The target is acid stress protein IbaG from Escherichia coli: MENNEIQSVLMNALSLQEVHVSGDGSHFQVIAVGELFDGMSRVKKQQTVYGPLMEYIADNRIHAVSIKAYTPAEWARDRKLNGF

The starting nanobody, numbered sequentially along its chain, is: EVQLVESGGGVVQPGGSLRLSCAASGFTSITIGEYWYRQAAGIERELIASIRLTGSTYYVDSVKGRFTISRDNSENTMYLQMNSLRAEDTGLYYCAKLYVYISYDDGVNLEAYDVWGQGTLVTVSS

Computed backbone of the complex, before any changes:
């Protein structure tokens, strides 16, 4: 699966401001930035982001994925640490 | 860890029926796919039926209309109902389940892994 395909899946499924995807076609790293995460528990943020990806894991298009979820305020603080 | 045990194999005449079971035991992760494979002598293992987390099913053309994959409400056991059996259906039948391991650190990490049963032999002969 291509990085931009994962980006599109998440942007279409969720109201996100930014999605950054890197990976090698089977193992991916995702950063999702969205105001929708404000007030969510850590578990709820995580479930919200990986939910749309589960069918692609089931189809063997994604083998492994690491996800970080931020509000825009959190991302403004942390983006330098992620090379942005 | 999860362990899978197939049962229900045996000898049956052409046109007969068998119901295979695949019981899962041990620690459960999220199950995202359940599969039946078969292996006839001298050929590679073949996917014949699957059911996904969404409920979507797949059947290879040679078994469509004859075989039905299902699972019970407990999610611990899946089945393969095999009707109108033919000699070409003879082989070793394996169940497999695809799981997702979820771990948490600075974010969330998901990794797919599969578990296989030992196989149950089906022989279709007169």

Nothing here rests on a binding measurement; every structure and every effect is a prediction.

The first candidate makes two replacements in the binder's CDR3 loop, p.Gly107Met and p.Ala112Pro, and is predicted to bind far worse. Originally, the backbones of Gly107 and Ala112 hydrogen-bond to the target's Gln46 and His63, respectively. Methionine allows the backbone less freedom than glycine and proline has no amide hydrogen to donate, so either could disturb those bonds, but the new complex cannot be modelled reliably.

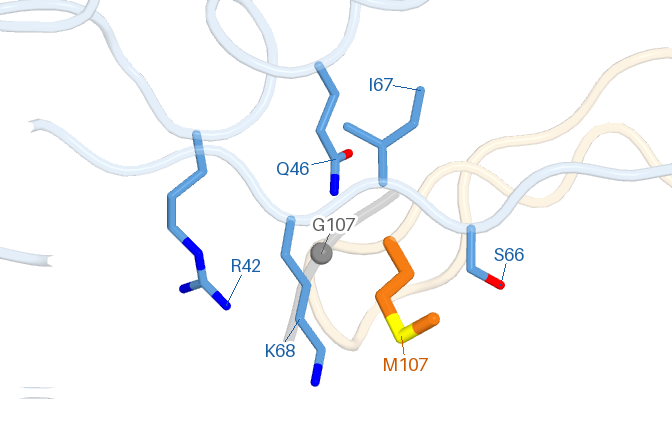
The p.Gly107Met replacement (old residue gray, new side chain orange) beside the target's Arg42, Gln46, Ser66, Ile67 and Lys68 (blue). Only one of the repeated predictions is pictured each time, with dashes for its possible hydrogen bonds; the discussion ignores those that don't recur across predictions.

Pairing p.Val108Tyr with p.Glu111Gln is expected to reduce affinity sharply. Val108 rests against IbaG's Gln46, Tyr50 and Ile67, while Glu111 touches its Ala64. Tyrosine may be too large for the valine's niche, though there is no dependable pose to confirm it.

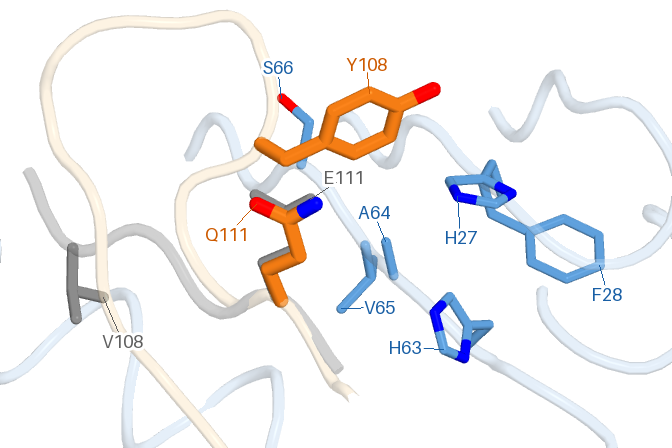
Here p.Val108Tyr and p.Glu111Gln appear with target His27, Phe28 and His63 to Ser66, the old binder overlaid on the new pose.

With p.Leu98Arg and p.Asn109Thr, both in CDR3, the nanobody is a better predicted binder. Arg98 keeps leucine's contact with target Ala58, hydrogen-bonds to that residue's backbone and reaches neighboring Asn60. Thr109 preserves the hydrogen bond to target Ser66 and adds packing against it. A long donor plausibly suits the carbonyls exposed at a helix end, and threonine favors the extended shape needed alongside a strand. This candidate becomes the parent sequence.

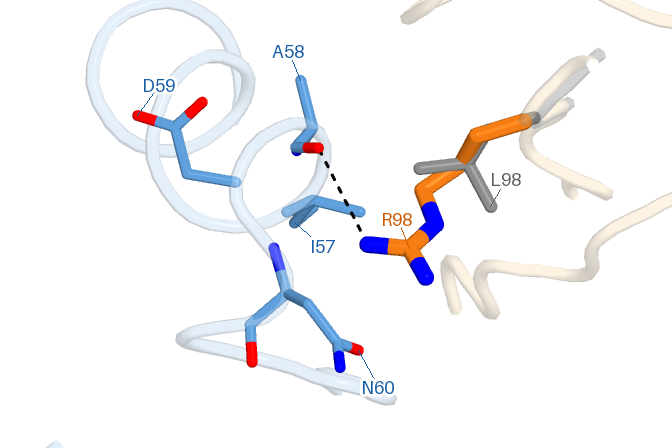
The p.Leu98Arg replacement next to target Ile57, Ala58, Asp59 and Asn60.

In CDR2, p.Leu53Phe and p.Tyr58Asn leave predicted binding about the same. Phenylalanine extends leucine's contact with target Met54 to Glu55 and Ala58, while binder position 58 has no lasting contact in either form. Hydrogen bonds from the binder's Tyr35 and Arg98 to target Ala58 disappear, perhaps offsetting the gain. Neither replacement is kept.

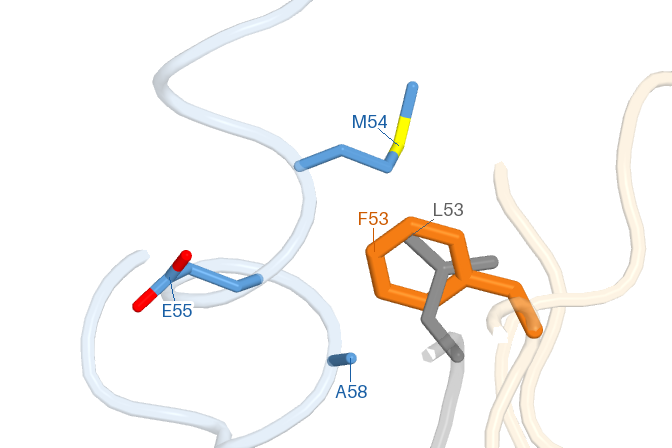
Target Met54, Glu55 and Ala58 around p.Leu53Phe.

The combination of p.Ile32Met in CDR1 and p.Glu111Leu is expected to hurt. Methionine still touches Met54 and Ala58 on the target helix but misses Ile57. Leucine stays against target His63, without glutamate's hydrogen bond to it or its contact with Ala64. Both side chains seem to fit less completely.

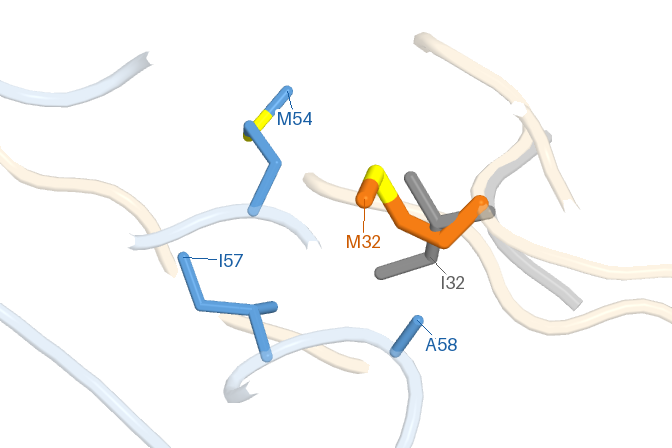
A view of p.Ile32Met with target Met54, Ile57 and Ala58.

A candidate carrying p.Arg98Leu, p.Ile102Val and p.Gly107Asn is a much poorer predicted binder, with no convincing docked arrangement. Leucine cannot supply arginine's hydrogen bond to target Ala58. Ile102 and Gly107 only graze IbaG in the parent sequence, although glycine could matter for the bend it allows the loop.

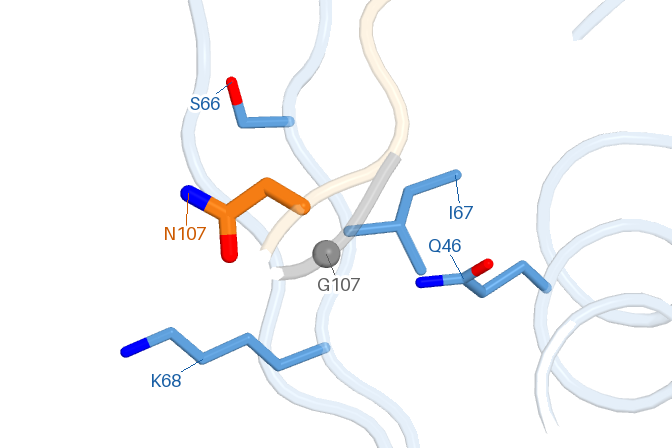
The p.Gly107Asn site with target Gln46, Ser66, Ile67 and Lys68.

Next, p.Leu53Phe returns alongside p.Glu111Tyr, and the pair is predicted to diminish binding greatly. Phe53 makes the same contacts as before, while Tyr111 keeps target Ala64 but loses both the hydrogen bond and the packing with His63. Since Phe53 is tolerated in the earlier pairing, suspicion falls on the bulky tyrosine, though it is not tested alone.

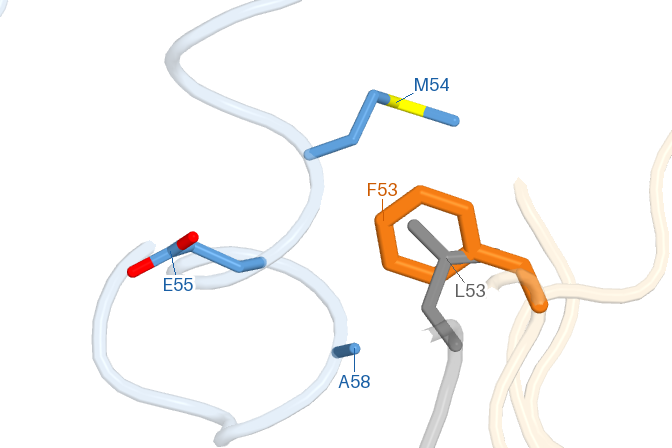
The p.Leu53Phe replacement facing target Met54, Glu55 and Ala58.

Together, p.Ile32Leu, p.Thr109Ser and p.Ala112Pro probably make a poorer predicted binder. Leu32 covers the same helix residues as isoleucine, and Ser109 retains the hydrogen bond to target Ser66 without the packing. Pro112 leans on target Ile57 and His63 but gives up the backbone bond to His63, a plausible cost of its missing amide hydrogen.

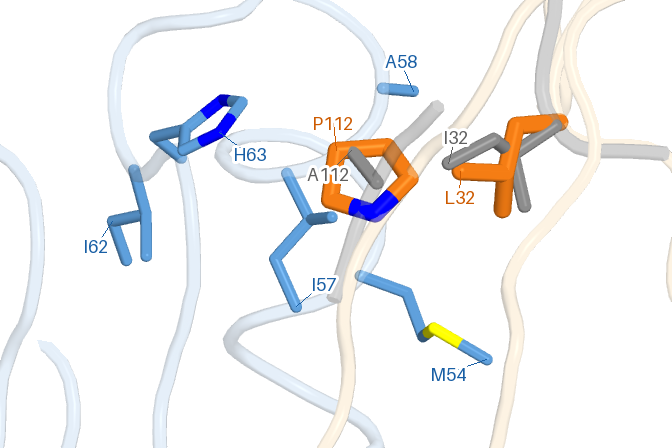
Both p.Ile32Leu and p.Ala112Pro, with target Met54, Ile57, Ala58, Ile62 and His63.

The candidate with p.Ile32Tyr and p.Val108Ile is predicted to bind much worse. In the parent sequence, Ile32 fits against target Met54, Ile57 and Ala58, and Val108 sits by target Gln46 while pairing its backbone with Ile67. Both replacements add bulk where there may be little room, but the model is too uncertain to show a clash.

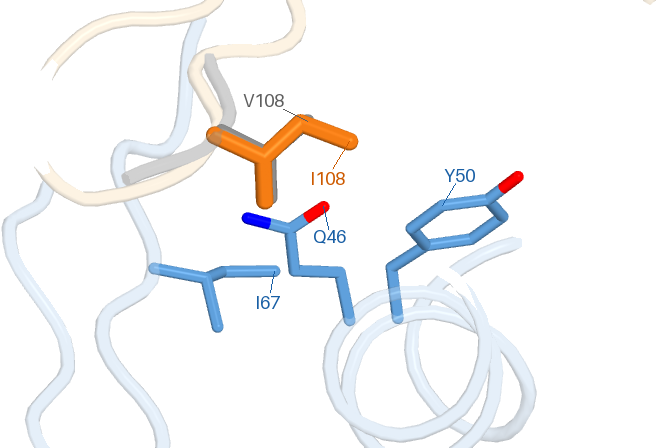
The p.Val108Ile replacement with target Gln46, Tyr50 and Ile67.

The replacements p.Arg98Tyr and p.Ala112Ser are expected to reduce affinity. Tyr98 hydrogen-bonds to the target's Ile57 backbone and Asn60 instead of Ala58, and Ser112 adds bonds to its His63. Elsewhere, the binder's Ile32, Tyr35 and Leu53 each lose a contact with the target helix, which may outweigh the new polar interactions.

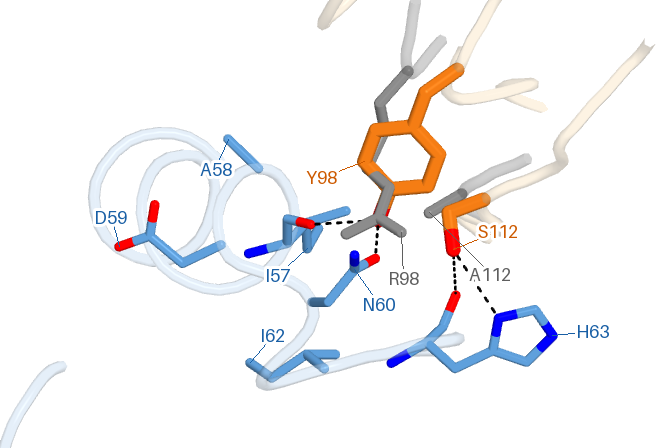
Target Ile57 to Asn60, Ile62 and His63 beside p.Arg98Tyr and p.Ala112Ser.

Combining p.Arg98Leu, p.Tyr104Asp and p.Thr109Asn is expected to hurt badly. This undoes the accepted pair and puts a charge where tyrosine lightly brushes target Val43 and Gln46. The modelled placement is too uncertain to say which change matters most.

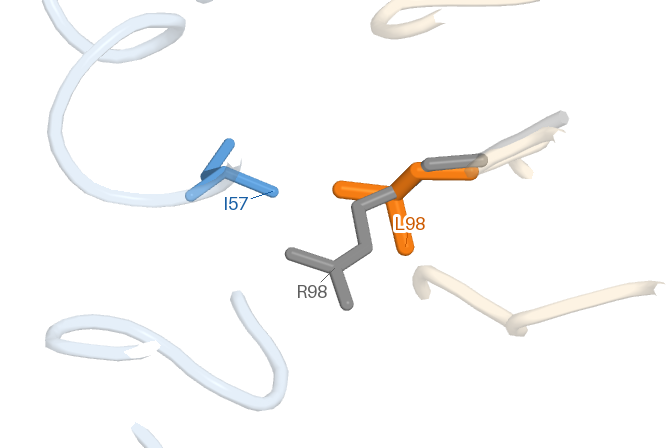
The p.Arg98Leu replacement and target Ile57, with the old binder superimposed on the new pose.

With p.Val100Phe, p.Leu110Val and p.Ala112Tyr, the nanobody is predicted to bind far worse, and no trustworthy pose emerges. In the parent sequence, Leu110 nestles among target Tyr50, Met54 and Ile57. Valine may be too short to span that hydrophobic patch, while the new rings may crowd target Met54 and His63.

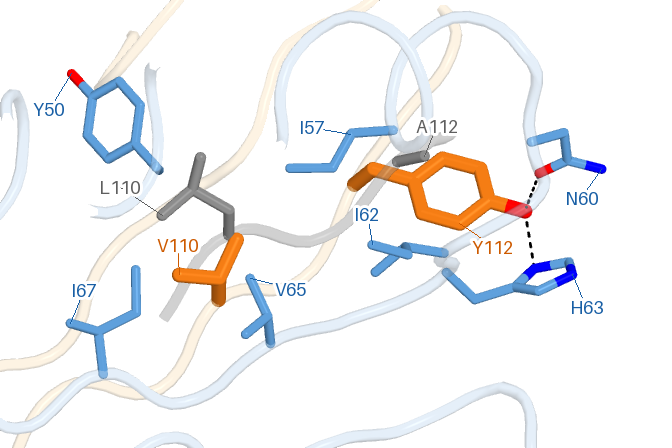
A view of p.Leu110Val and p.Ala112Tyr among target Tyr50, Ile57, Asn60, Ile62, His63, Val65 and Ile67.

Introducing p.Tyr104Leu and p.Thr109Leu is predicted to diminish binding substantially. Position 104 remains only loosely in touch with IbaG. Leu109 lies against target Ser66 but has no hydroxyl to bond with it, suggesting that this spot prefers a polar partner.

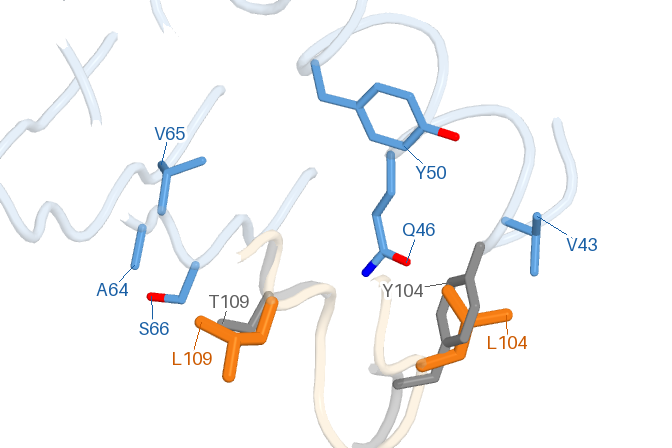
The p.Thr109Leu and p.Tyr104Leu sites with target Val43, Gln46, Tyr50 and Ala64 to Ser66.

Exchanging two acidic CDR3 residues, through p.Asp105Gly and p.Glu111Lys, is expected to help slightly. Asp105 has no persistent partner, whereas the backbone of Gly105 hydrogen-bonds to target Arg42 and Gln46. Lys111 gives up the hydrogen bond to target His63, yet still lies across both His63 and Ala64, which neither leucine nor tyrosine manages. Nearby, the binder's Ile102 gains contact with target Tyr50, and its Tyr104 with target Val43 and Gln47, although its Asp106 loses a salt bridge to target Lys68. Glycine's flexibility may let the loop settle closer to the helix. Both replacements join the parent sequence.

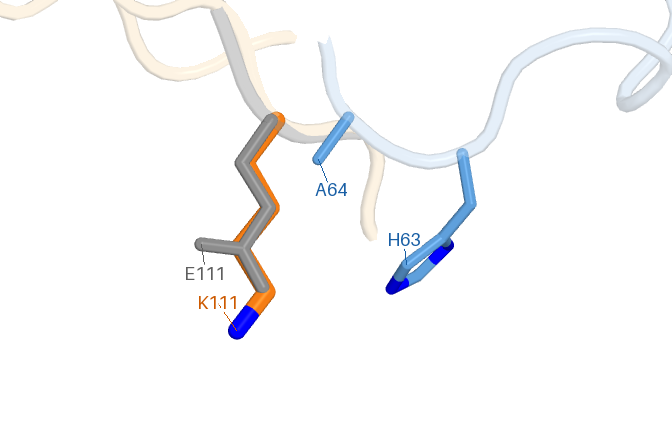
The p.Glu111Lys replacement alongside target His63 and Ala64.

Adding p.Thr31Val, p.Ile32Leu and p.Ala112Asn is expected to enhance affinity. Binder position 31 makes no sustained contact before or after. Leu32 keeps target Ile57 and Ala58 and recovers Met54, which isoleucine no longer packs against in the parent sequence. The largest change in contacts is at Asn112, which retains alanine's backbone pairing with target His63, rests against that residue, and adds hydrogen bonds to Asn60, His63 and the backbones of Ile57 and Ile62. A compact amide that both donates and accepts seems well matched to this target loop, though its share of the gain cannot be isolated. All three replacements are carried forward.

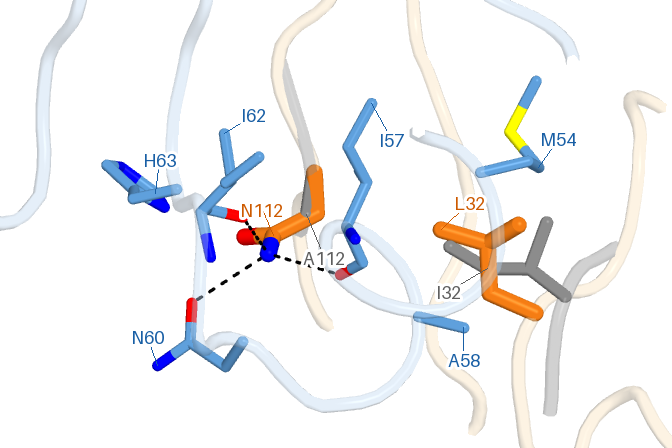
Target Met54, Ile57, Ala58, Asn60, Ile62 and His63 around p.Ala112Asn and p.Ile32Leu.

Shortening two of those side chains with p.Leu32Val and p.Asn112Ser gives a poorer predicted binder. Val32 holds on to target Met54 and Ala58 but loses Ile57. Ser112 bonds only to target His63, without asparagine's links to Ile57, Asn60 and Ile62. Each may simply lack the reach to engage its whole site.

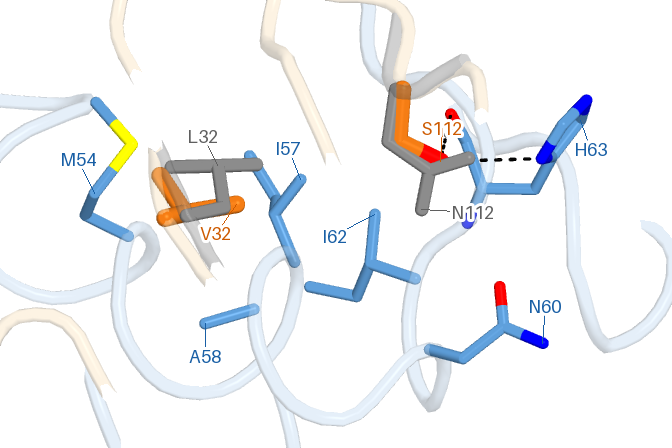
A view of p.Asn112Ser and p.Leu32Val with target Met54, Ile57, Ala58, Asn60, Ile62 and His63.

A candidate bearing p.Arg98Asp, p.Ile102Leu and p.Tyr104Trp is predicted to bind far worse. Asp98 hardly reaches target Ala58 and cannot donate arginine's hydrogen bond; its negative charge may also be unwelcome near target Asp59. Leu102 meets target Tyr50 just as isoleucine does. In the parent sequence, Tyr104 now contacts target Val43, Gln47 and Tyr50 and hydrogen-bonds to the latter two, whereas tryptophan touches Val43 and Gln46 and makes neither bond.

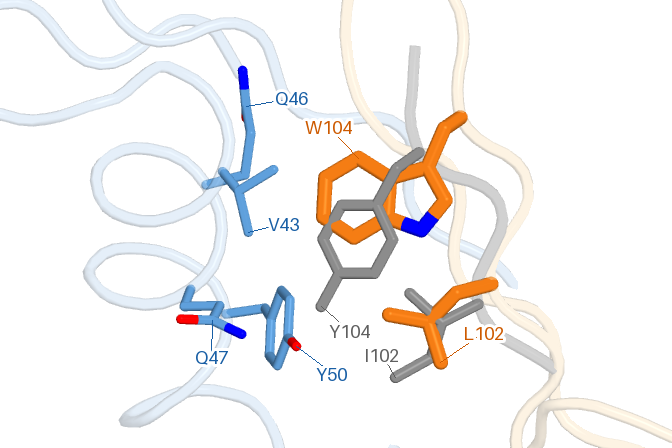
The p.Tyr104Trp and p.Ile102Leu replacements near target Val43, Gln46, Gln47 and Tyr50.

The best design overall carries p.Thr31Val, p.Ile32Leu, p.Leu98Arg, p.Asp105Gly, p.Asn109Thr, p.Glu111Lys and p.Ala112Asn. It is predicted to bind far better than the starting nanobody, with a confidently modelled interface.

Its sequence is: EVQLVESGGGVVQPGGSLRLSCAASGFTSIVLGEYWYRQAAGIERELIASIRLTGSTYYVDSVKGRFTISRDNSENTMYLQMNSLRAEDTGLYYCAKRYVYISYGDGVTLKNYDVWGQGTLVTVSS

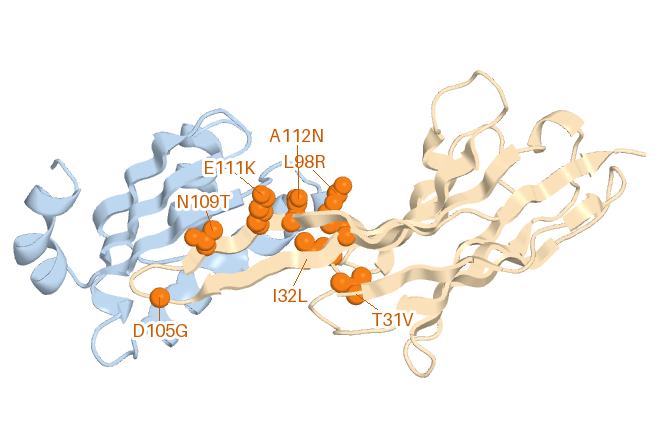
The whole final complex, with IbaG in pale blue, the nanobody in pale orange and the side chains that differ from the start as orange spheres.

Against IbaG, the predictions favor a CDR3 that runs along the target's strand, with the backbones of binder positions 108, 110 and 112 paired to target Ile67, Val65 and His63. Medium-sized aliphatic side chains cover the adjoining helical surface: the binder's Val108 and Leu110 around target Tyr50, and its Leu32 across target Met54, Ile57 and Ala58.

Around that core, the models prefer polar groups with suitable reach. On the binder, these are arginine at 98 for the target's Ala58 backbone, tyrosine at 104 for its Gln47 and Tyr50, threonine at 109 for its Ser66, and asparagine at 112 for the loop around its His63. Binder position 111 suits a long, flexible side chain spanning target His63 and Ala64, and glycines at 105 and 107 appear to help the loop meet target Gln46.

Since every candidate combines replacements, the warnings are inferences too. The predictions argue against extra bulk at binder positions 107 and 108, aromatic rings at 32, 111 and 112, shorter side chains at 32 and 110, acids at 98 and 104, and changes that remove the hydrogen bonds at 109 or 112.